# Varying a minibinder against a Bacillota DNA cytosine methyltransferase

The binder covered an exposed β-strand of this DNA cytosine methyltransferase from Bacillota, along with the flanking loops and a neighbouring helix. All structures and binding effects described here were computed, not measured.

Target sequence: MEQIRITKEMRYADGKDGKANDLIRPRFFVWENVPGAFSSQNGEDFKAVLEESIRIADHTVSVPRPAGGVWKSAGCILGREFSLAWRVLDAQYWGVAQRRKRIFLVADFGGHTAPKILFEQDRLLGNT

Starting binder, 88 residues: MSEEWELVKRDGDLTIYMRIDDDGDTVYMIVNERKGTRYEFRFRDDSNGADLLDEDDDEDGFLIFVDPNMSDEEKKKLVIEVISYLVQ

This is the structural model for those sequences.
């Protein structure tokens, strides 16, 4: 949440001169956390991350809870001038049986590249 | 009215279909022909502010939310592009 607040303040300051939205900096936001963030506070913590992230670009958009109440391990939000995507990636420690999973989230406040960044190079489906 | 699956894209082992259901929602189905698995996404065009695409019964799924203020043509183009990244 601190990182989101700082990003919002930086974009507000940089945008004061009236430049085009895709020129306002920073353009990208990256957030990383453990998968427990999906279920923390009955899913409200992740909802807040999504909403606060997209509100940097568009304060009029709300993110509803998923129909089943459970966040999926991957997803995206596509807006008129912004995109956001998240996915869980596995990182296995060598010599350790336990898998290390992380949520990676990317927001693009000036375009629709977030899903491309997260999914094009390391496909979510058929990734074997 | 086309309620039957229409082929949208074929890419290696993956095939993407779409159809329009009776409510006017677009449903995408992705088939992995090698693995014999499939995924379904429901895209709701007319939602107020938030439009989650429900997925089928896969343990790990994918959510797509599209701002309702975009045109239908742009929404579909973006959704198809995202689905393409998922299935490559």
């Amino acid at each position: 949440m601190e990182q989101i607040r700082i990003t919002k303040e930086m974009r507000y300051a940089d945008g004061k001169d009236g430049k085009a939205n895709d020129l306002i900096r920073p353009r990208f936001f990256v957030w990383e956390n453990v998968p427990g963030a999906f279920s923390s506070q009955n899913g409200e913590d992740f909802k807040a991350v999504l909403e606060e992230s997209i509100r940097i670009a568009d304060h009029t958009v709300s993110v509803p809870r998923p129909a089943g109440g459970v966040w999926k391990s991957a997803g995206c939000i596509l807006g008129r001038e912004f995109s956001l995507a998240w996915r869980v990636l596995d990182a296995q420690y060598w010599g350790v049986a336990q898998r290390r999973k992380r949520i990676f989230l990317v927001a693009d406040f000036g375009g629709h590249t977030a899903p491309k960044i997260l999914f094009e190079q390391d496909r979510l489906l058929g990734n074997t | 009215m086309s309620e039957e699956w229409e082929l949208v894209k074929r890419d290696g082992d993956l095939t993407i279909y779409m159809r329009i259901d009776d409510d006017g929602d677009t449903v995408y189905m992705i088939v992995n022909e090698r693995k014999g698995t499939r995924y379904e996404f429901r895209f709701r065009d007319d939602s107020n502010g938030a439009d989650l695409l429900d997925e089928d019964d896969d343990e790990d799924g994918f959510l797509i939310f599209v701002d309702p203020n975009m045109s239908d043509e742009e929404k579909k183009k973006l959704v198809i592009e995202v689905i393409s990244y998922l299935v490559q």

The binder's sixth strand paired with the target strand running from Ala74 to Leu78, through backbone hydrogen bonds from binder Leu63, Phe65 and the adjoining Asp67. The binder's helix lay against target Leu78, His112 and the helix beginning at Pro115. Each variant was built on the best design so far, initially this one, and its substitutions were carried forward only if it did better.

## G61V and D67L

The complex bearing G61V and D67L was predicted to be about as tight as the starting one. Binder loop residue 61 only grazed the target, as glycine or valine. Leu67 removed a negative charge near target Asp58 and packed against target Ile54, His59, Val61, Ile77 and Gly79. These attractive changes brought no net gain, for reasons the contacts left unclear.

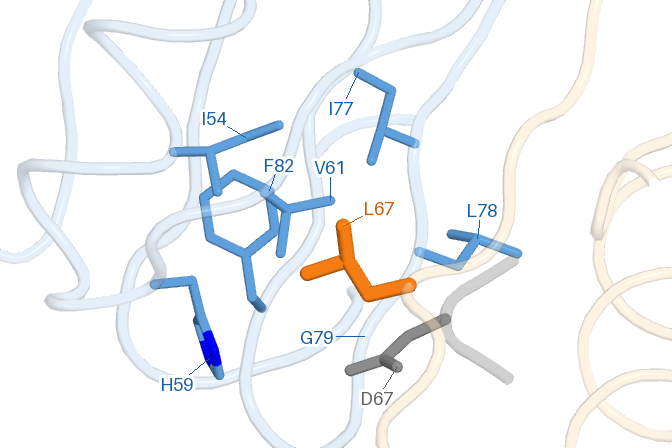
D67L beside target Ile54, Val61 and Ile77, with the old side chain gray, the new one orange and target residues blue. These views use one predicted model apiece and draw its polar contacts as dashes; only those that persist from model to model count as bonds in the text.

## R34H and L63I

Judged against the starting design, the modelled hold of the R34H, L63I variant was neither firmer nor looser. Binder loop residue 34 had no steady contact either way. Ile63, an isomer of leucine, preserved the strand pairing and the packing on target Pro66, Trp71, Lys72 and Trp86.

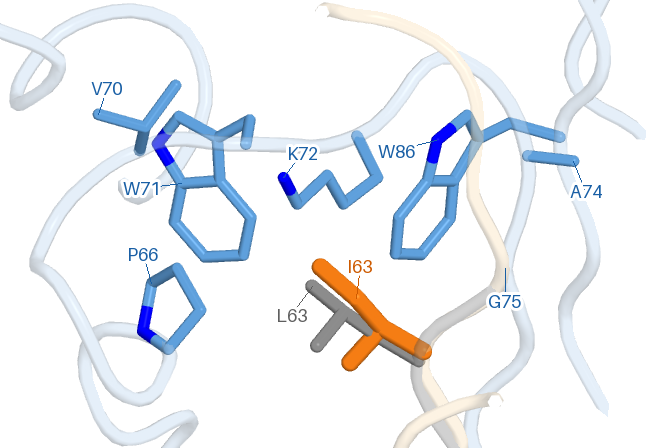
L63I among target Pro66, Trp71, Lys72 and Trp86.

## L52Q and E74S

With L52Q and E74S, the predicted grip neither tightened nor loosened. Neither original residue had steadily touched the target. Gln52, on the binder's fifth strand, just brushed target Leu125, while Ser74 in the helix made no lasting contact.

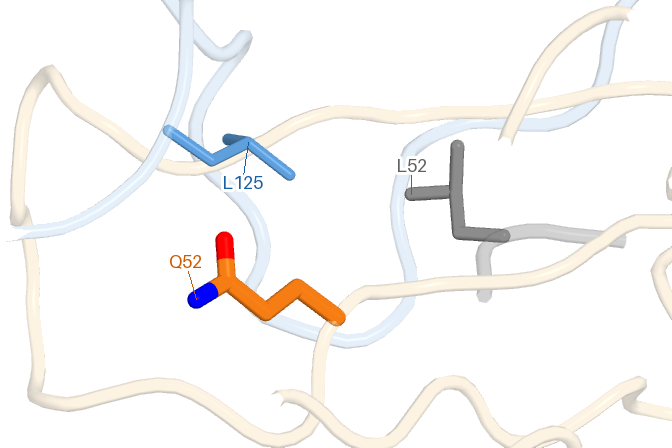
L52Q near target Leu125, with the old binder laid onto the new pose.

## F65N and D67G

The complex bearing F65N and D67G was predicted to be looser than the starting one. Both binder positions kept their backbone hydrogen bonds, and Asn65 still touched target Ile77, but the phenylalanine's packing on target Pro64 disappeared. A small amide replaces an aromatic surface poorly, and glycine may have made the strand's end more flexible. Either could have contributed.

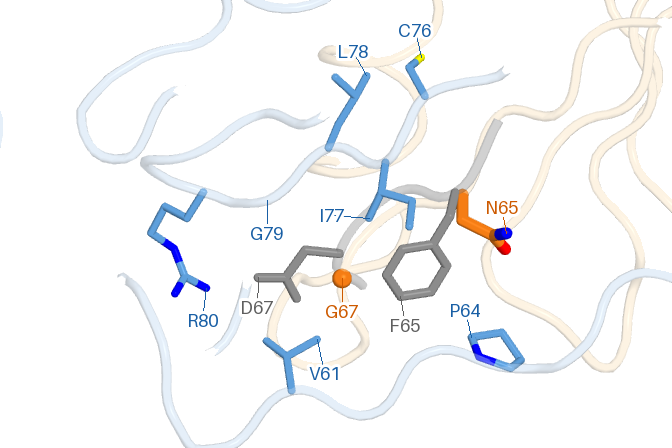
F65N and D67G near target Pro64, Ile77 and Leu78.

## G61P and V87F

The G61P, V87F variant was expected to hold about as firmly as the starting design. Binder Pro61 packed on target Lys72, which glycine had only skimmed. Near the binder's C-terminus, Phe87 gave up valine's faint contact with target Arg123 and Leu125. The binder's helix also lost packing on target Pro115 and Glu120, perhaps offsetting any gain.

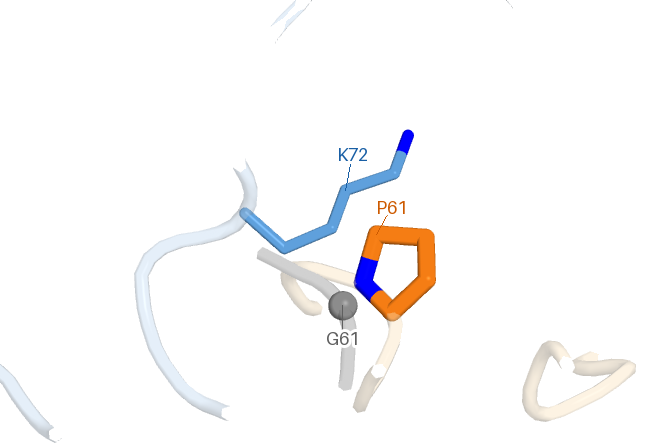
G61P beside target Lys72.

## D60E and F65Y

D60E and F65Y left the computed grip essentially unchanged. Binder loop residue 60 remained at the fringe of target Ser73. Tyr65 kept the ring against target Pro64 and Ile77 and added a hydrogen bond to the backbone of target Ser62. That bond may have bought little because a hydroxyl bonds well to water too.

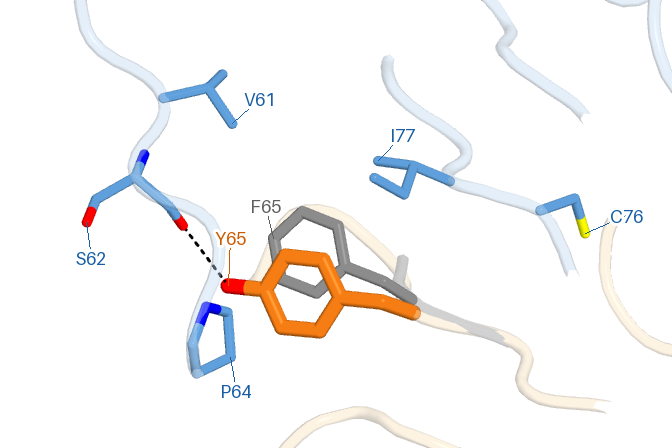
F65Y beside target Ser62, Pro64 and Ile77.

## K35S and D54A

The complex bearing K35S and D54A was likely no tighter or looser than the starting one in the prediction. Binder Lys35 had only brushed target Gly126 and Thr128, and serine lost that touch. Binder residue 54 had no steady contact before or after, so trimming these loop side chains removed little.

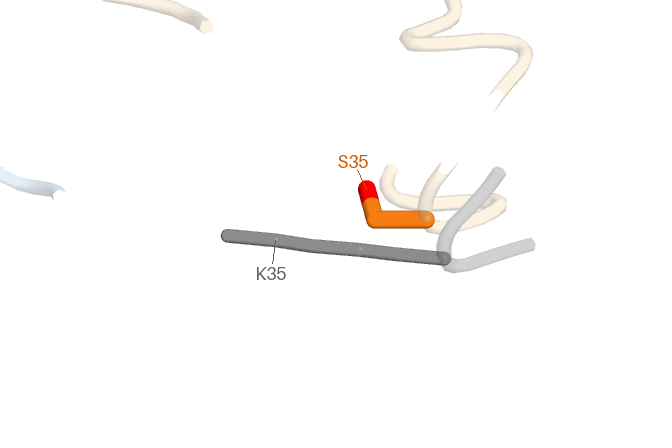
K35S with the old binder laid onto the new pose and no target residue close enough to draw.

## I30Q and A50I

Set against the starting design, the predicted hold of the I30Q, A50I variant was much the same. These positions, on the binder's third and fifth strands, made no steady contact with the target as either the old or the new residues.

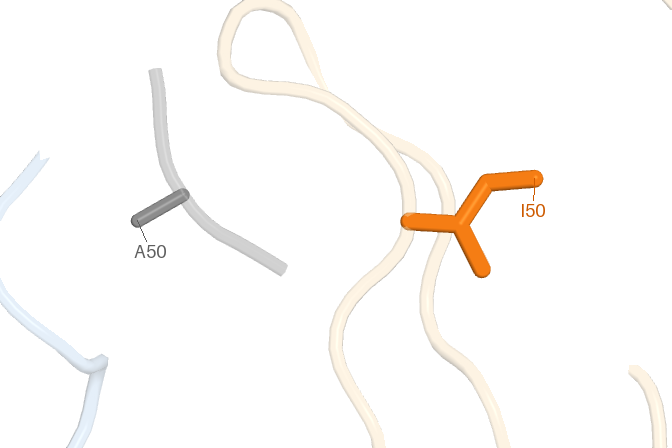
A50I with the old binder laid onto the new pose and no target residue within drawing distance.

## K35W and M70H

With K35W and M70H, the modelled grip loosened. Binder Trp35 only grazed target Arg123. His70, in the loop after the pairing strand, kept methionine's packing on target Gly79 and Arg80 and added a hydrogen bond to the Gly79 backbone. A polar ring may suit that spot less than a flexible hydrophobic chain, but the contacts did not explain the decline, and the tryptophan could have shared the blame.

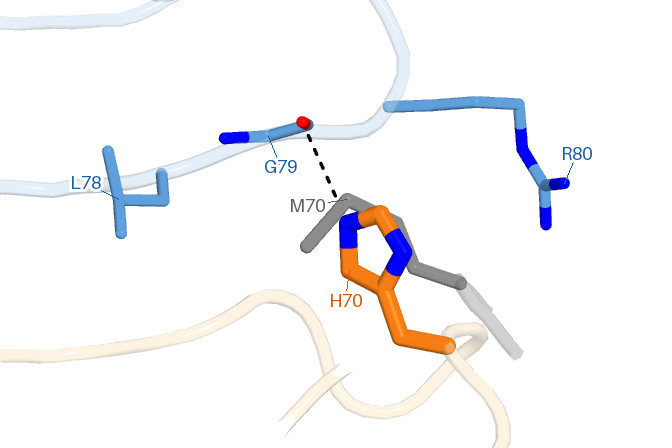
M70H beside target Gly79 and Arg80.

## L63E and L78I

The complex bearing L63E and L78I was predicted to match the starting one. Binder Glu63 lost target Pro66 and Trp71 but kept its backbone bonds and its packing on Lys72 and Trp86. Binder Ile78 touched target Leu78 and His112 as leucine had. Position 63 apparently did not need a hydrophobic side chain.

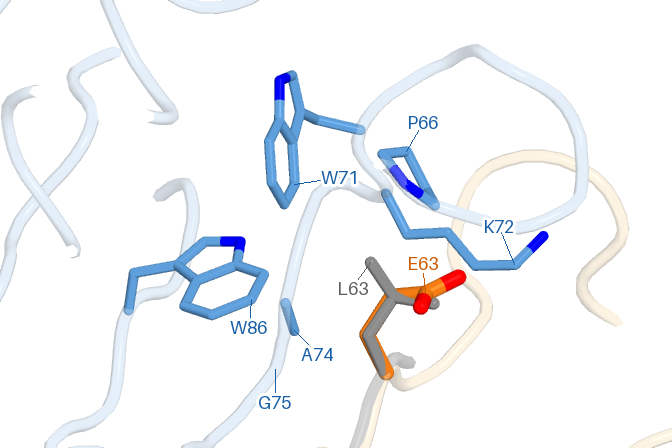
L63E near target Pro66, Trp71, Lys72 and Trp86.

## L63S and V87F

Judged against the starting design, the predicted hold of the L63S, V87F variant was firmer, and both substitutions were carried forward. Binder Ser63 kept the backbone bonds to target Ala74 and Cys76, but its packing shrank to target Trp86, which binder Phe65 now also reached. Phe87 had no steady contact.

V87F had brought no gain alongside G61P, which hinted at the serine without isolating it. A small side chain may have let the strands settle together more easily.

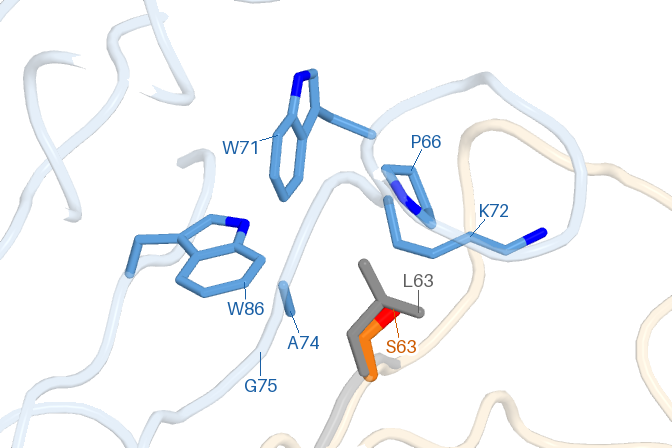
L63S near target Ala74, Gly75 and Trp86.

## K35R and M70L

K35R and M70L neither tightened nor loosened the expected grip relative to the new best design. Binder residue 35 stayed clear of the target. Leu70 packed on target Gly79 and Arg80 as methionine had, suggesting that another aliphatic chain could serve, although binder Asn69 lost its backbone bond to Arg80.

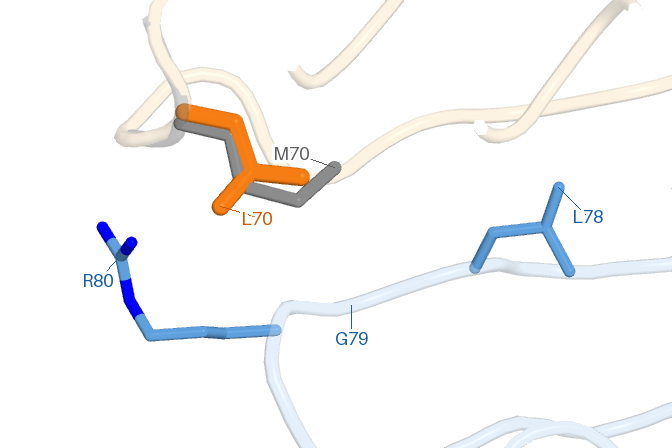
M70L against target Gly79 and Arg80.

## D54E and D58P

The complex bearing D54E and D58P was computed to be about as tight as that of the best design so far. The longer binder Glu54 reached target Leu125, and binder Pro58 preserved a backbone hydrogen bond to target Lys72. Binder Lys35 and Tyr39 also gained contacts with the target's tail, but this peripheral region seemed to offer little.

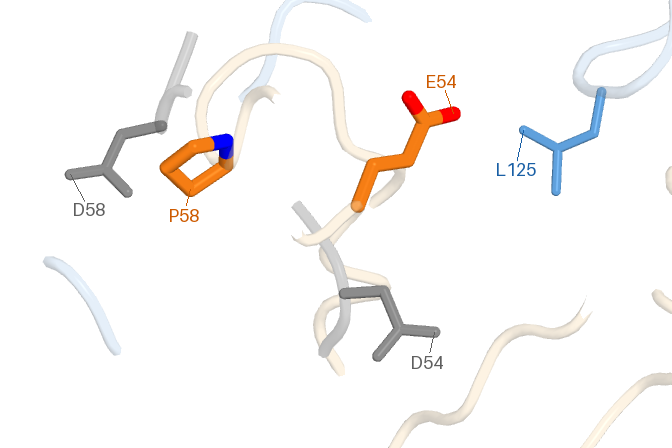
D58P and D54E with target Leu125, the old binder laid onto the new pose.

## F62N and M70D

Compared with the best design so far, the F62N, M70D variant's predicted hold was far looser. No reliable pose emerged, so its contacts were unknown. Binder Phe62 had lain across target Ala74, Gly75, Cys76 and Phe119, and binder Met70 against Gly79 and Arg80. Putting polar groups at both sites probably removed important packing, though their shares could not be separated.

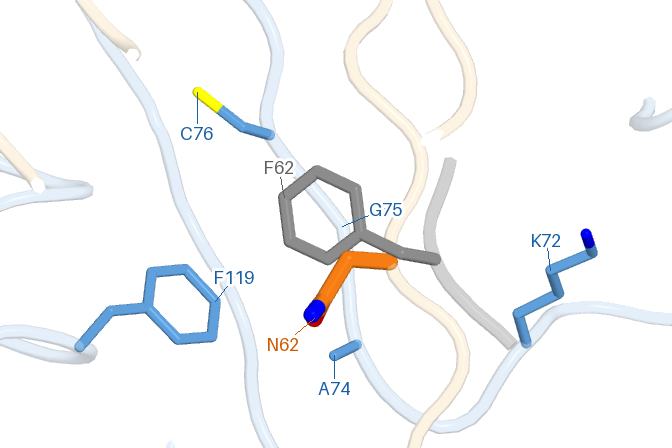
F62N with target Ala74, Gly75, Cys76 and Phe119.

## K35R and F65Y

The modelled grip of the K35R, F65Y variant was no different from that of the best design so far. Binder Arg35 again made no steady contact. Tyr65 retained the strand pairing and the packing on target Pro64, Ile77 and Trp86, while losing Trp71. Once more, either aromatic ring seemed adequate.

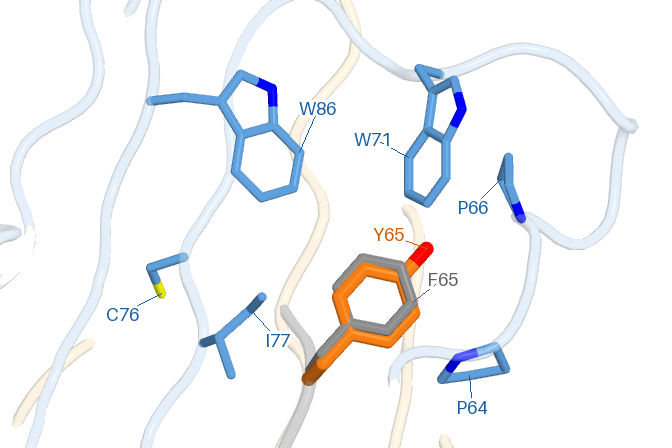
F65Y among target Pro64, Ile77 and Trp86.

## G49Y and N69R

The complex bearing G49Y and N69R was predicted to be tighter than that of the best design so far, and both substitutions were kept. Tyr49, on the binder's fifth strand, packed on target Pro64 and Pro66, which glycine had not reached. Aromatic faces stack well on proline rings, making this a plausible source of the gain.

Binder Arg69 kept asparagine's backbone bond to target Arg80, and its charge may also have helped near target Asp58. Binder Phe65 meanwhile exchanged target Trp71 and Trp86 for Val61.

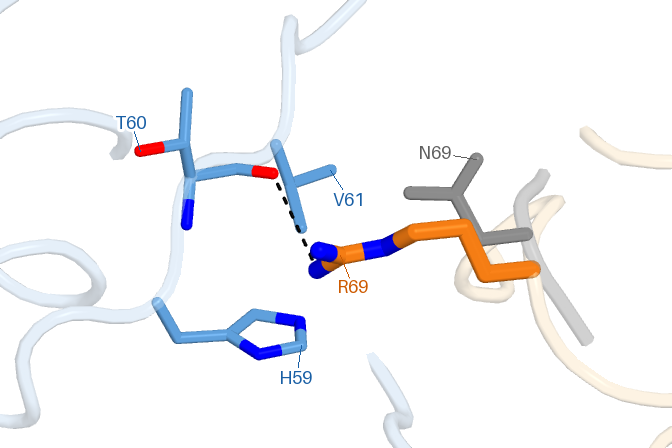
N69R near target His59, Thr60 and Val61.

## V79I and Y85G

Judged against the best design so far, the V79I, Y85G variant's computed hold was firmer, and both helix substitutions were carried forward. Binder Ile79 just touched target Leu78, where valine had had no steady contact. Gly85 surrendered tyrosine's packing on target Lys116 and only skimmed Glu120 and Arg123.

Elsewhere, binder Tyr49 gained a hydrogen bond to the backbone of target Pro64 and packing on Arg65, and binder Ile64 reached target Leu78, while binder residues 61, 63 and 65 shed some contacts. Removing the bulky ring may have let the binder reseat, but neither substitution was tested alone.

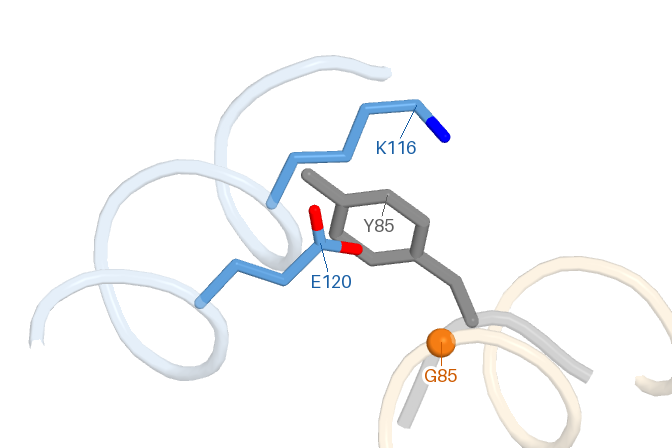
Y85G near target Lys116 and Glu120.

## F62L and I64A

With F62L and I64A, the predicted grip loosened greatly. Binder Leu62 still touched target Ala74, Gly75 and Phe119 but lost Cys76. Binder Ala64 scarcely reached Cys76 and lost target Leu78, and binder Val82 also came off Cys76. Shrinking both strand side chains probably hollowed out the hydrophobic cluster around that cysteine.

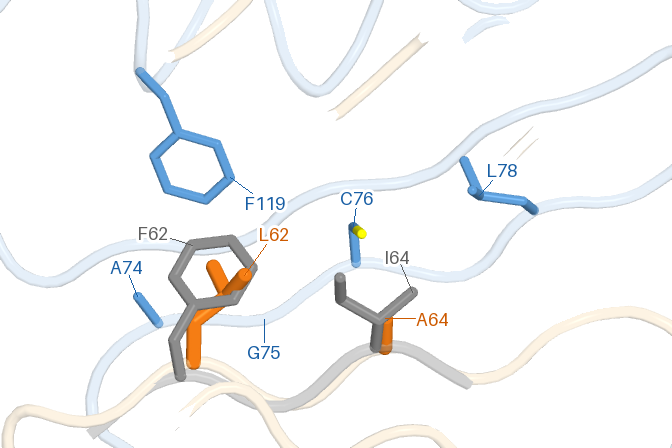
F62L and I64A near target Cys76, Leu78 and Phe119.

## The best design

The overall best carried G49Y, L63S, N69R, V79I, Y85G and V87F. It was predicted to bind far better than the starting design, with a confidently modelled interface. In that model, binder Arg69 formed a salt bridge with target Asp58 and a hydrogen bond to target Thr60, while binder Glu74 paired with target Arg80.

Final sequence: MSEEWELVKRDGDLTIYMRIDDDGDTVYMIVNERKGTRYEFRFRDDSNYADLLDEDDDEDGFSIFVDPRMSDEEKKKLIIEVISGLFQ

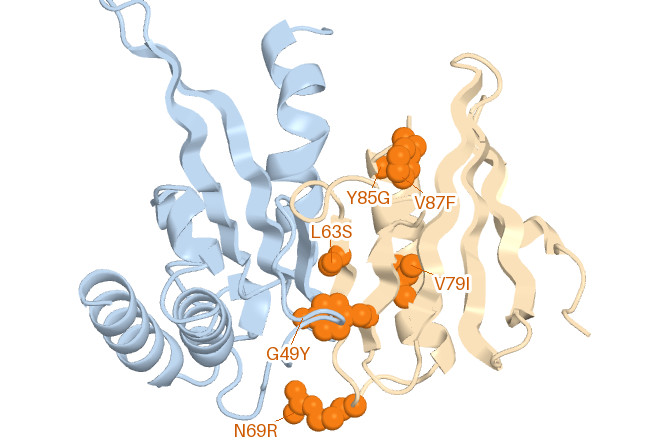
The whole final complex, with the target pale blue, the binder pale orange and side chains that differ from the start as orange spheres.

## What this target wants from a binder

The predictions favored a binder strand paired with target Ala74, Cys76 and Leu78 and backed by hydrophobic bulk. Binder Phe62 and Ile64, with Leu78, Val82 and Leu86 from the helix, covered the patch formed by target Cys76, Leu78, His112, Pro115 and Phe119. They also favored phenylalanine or tyrosine at binder position 65, against target Pro64 and Ile77, and methionine or leucine at 70.

The best models combined tyrosine at binder position 49, facing the target's prolines, with arginine at 69 and small residues at 63 and 85. Each arrived with a partner substitution, so individual credit remained uncertain.

The predictions argued against shrinking binder positions 62 and 64 together, and against polar replacements at 62 and 70 or asparagine at 65, though these too came in pairs. Extra contacts with the target's tail brought no predicted benefit.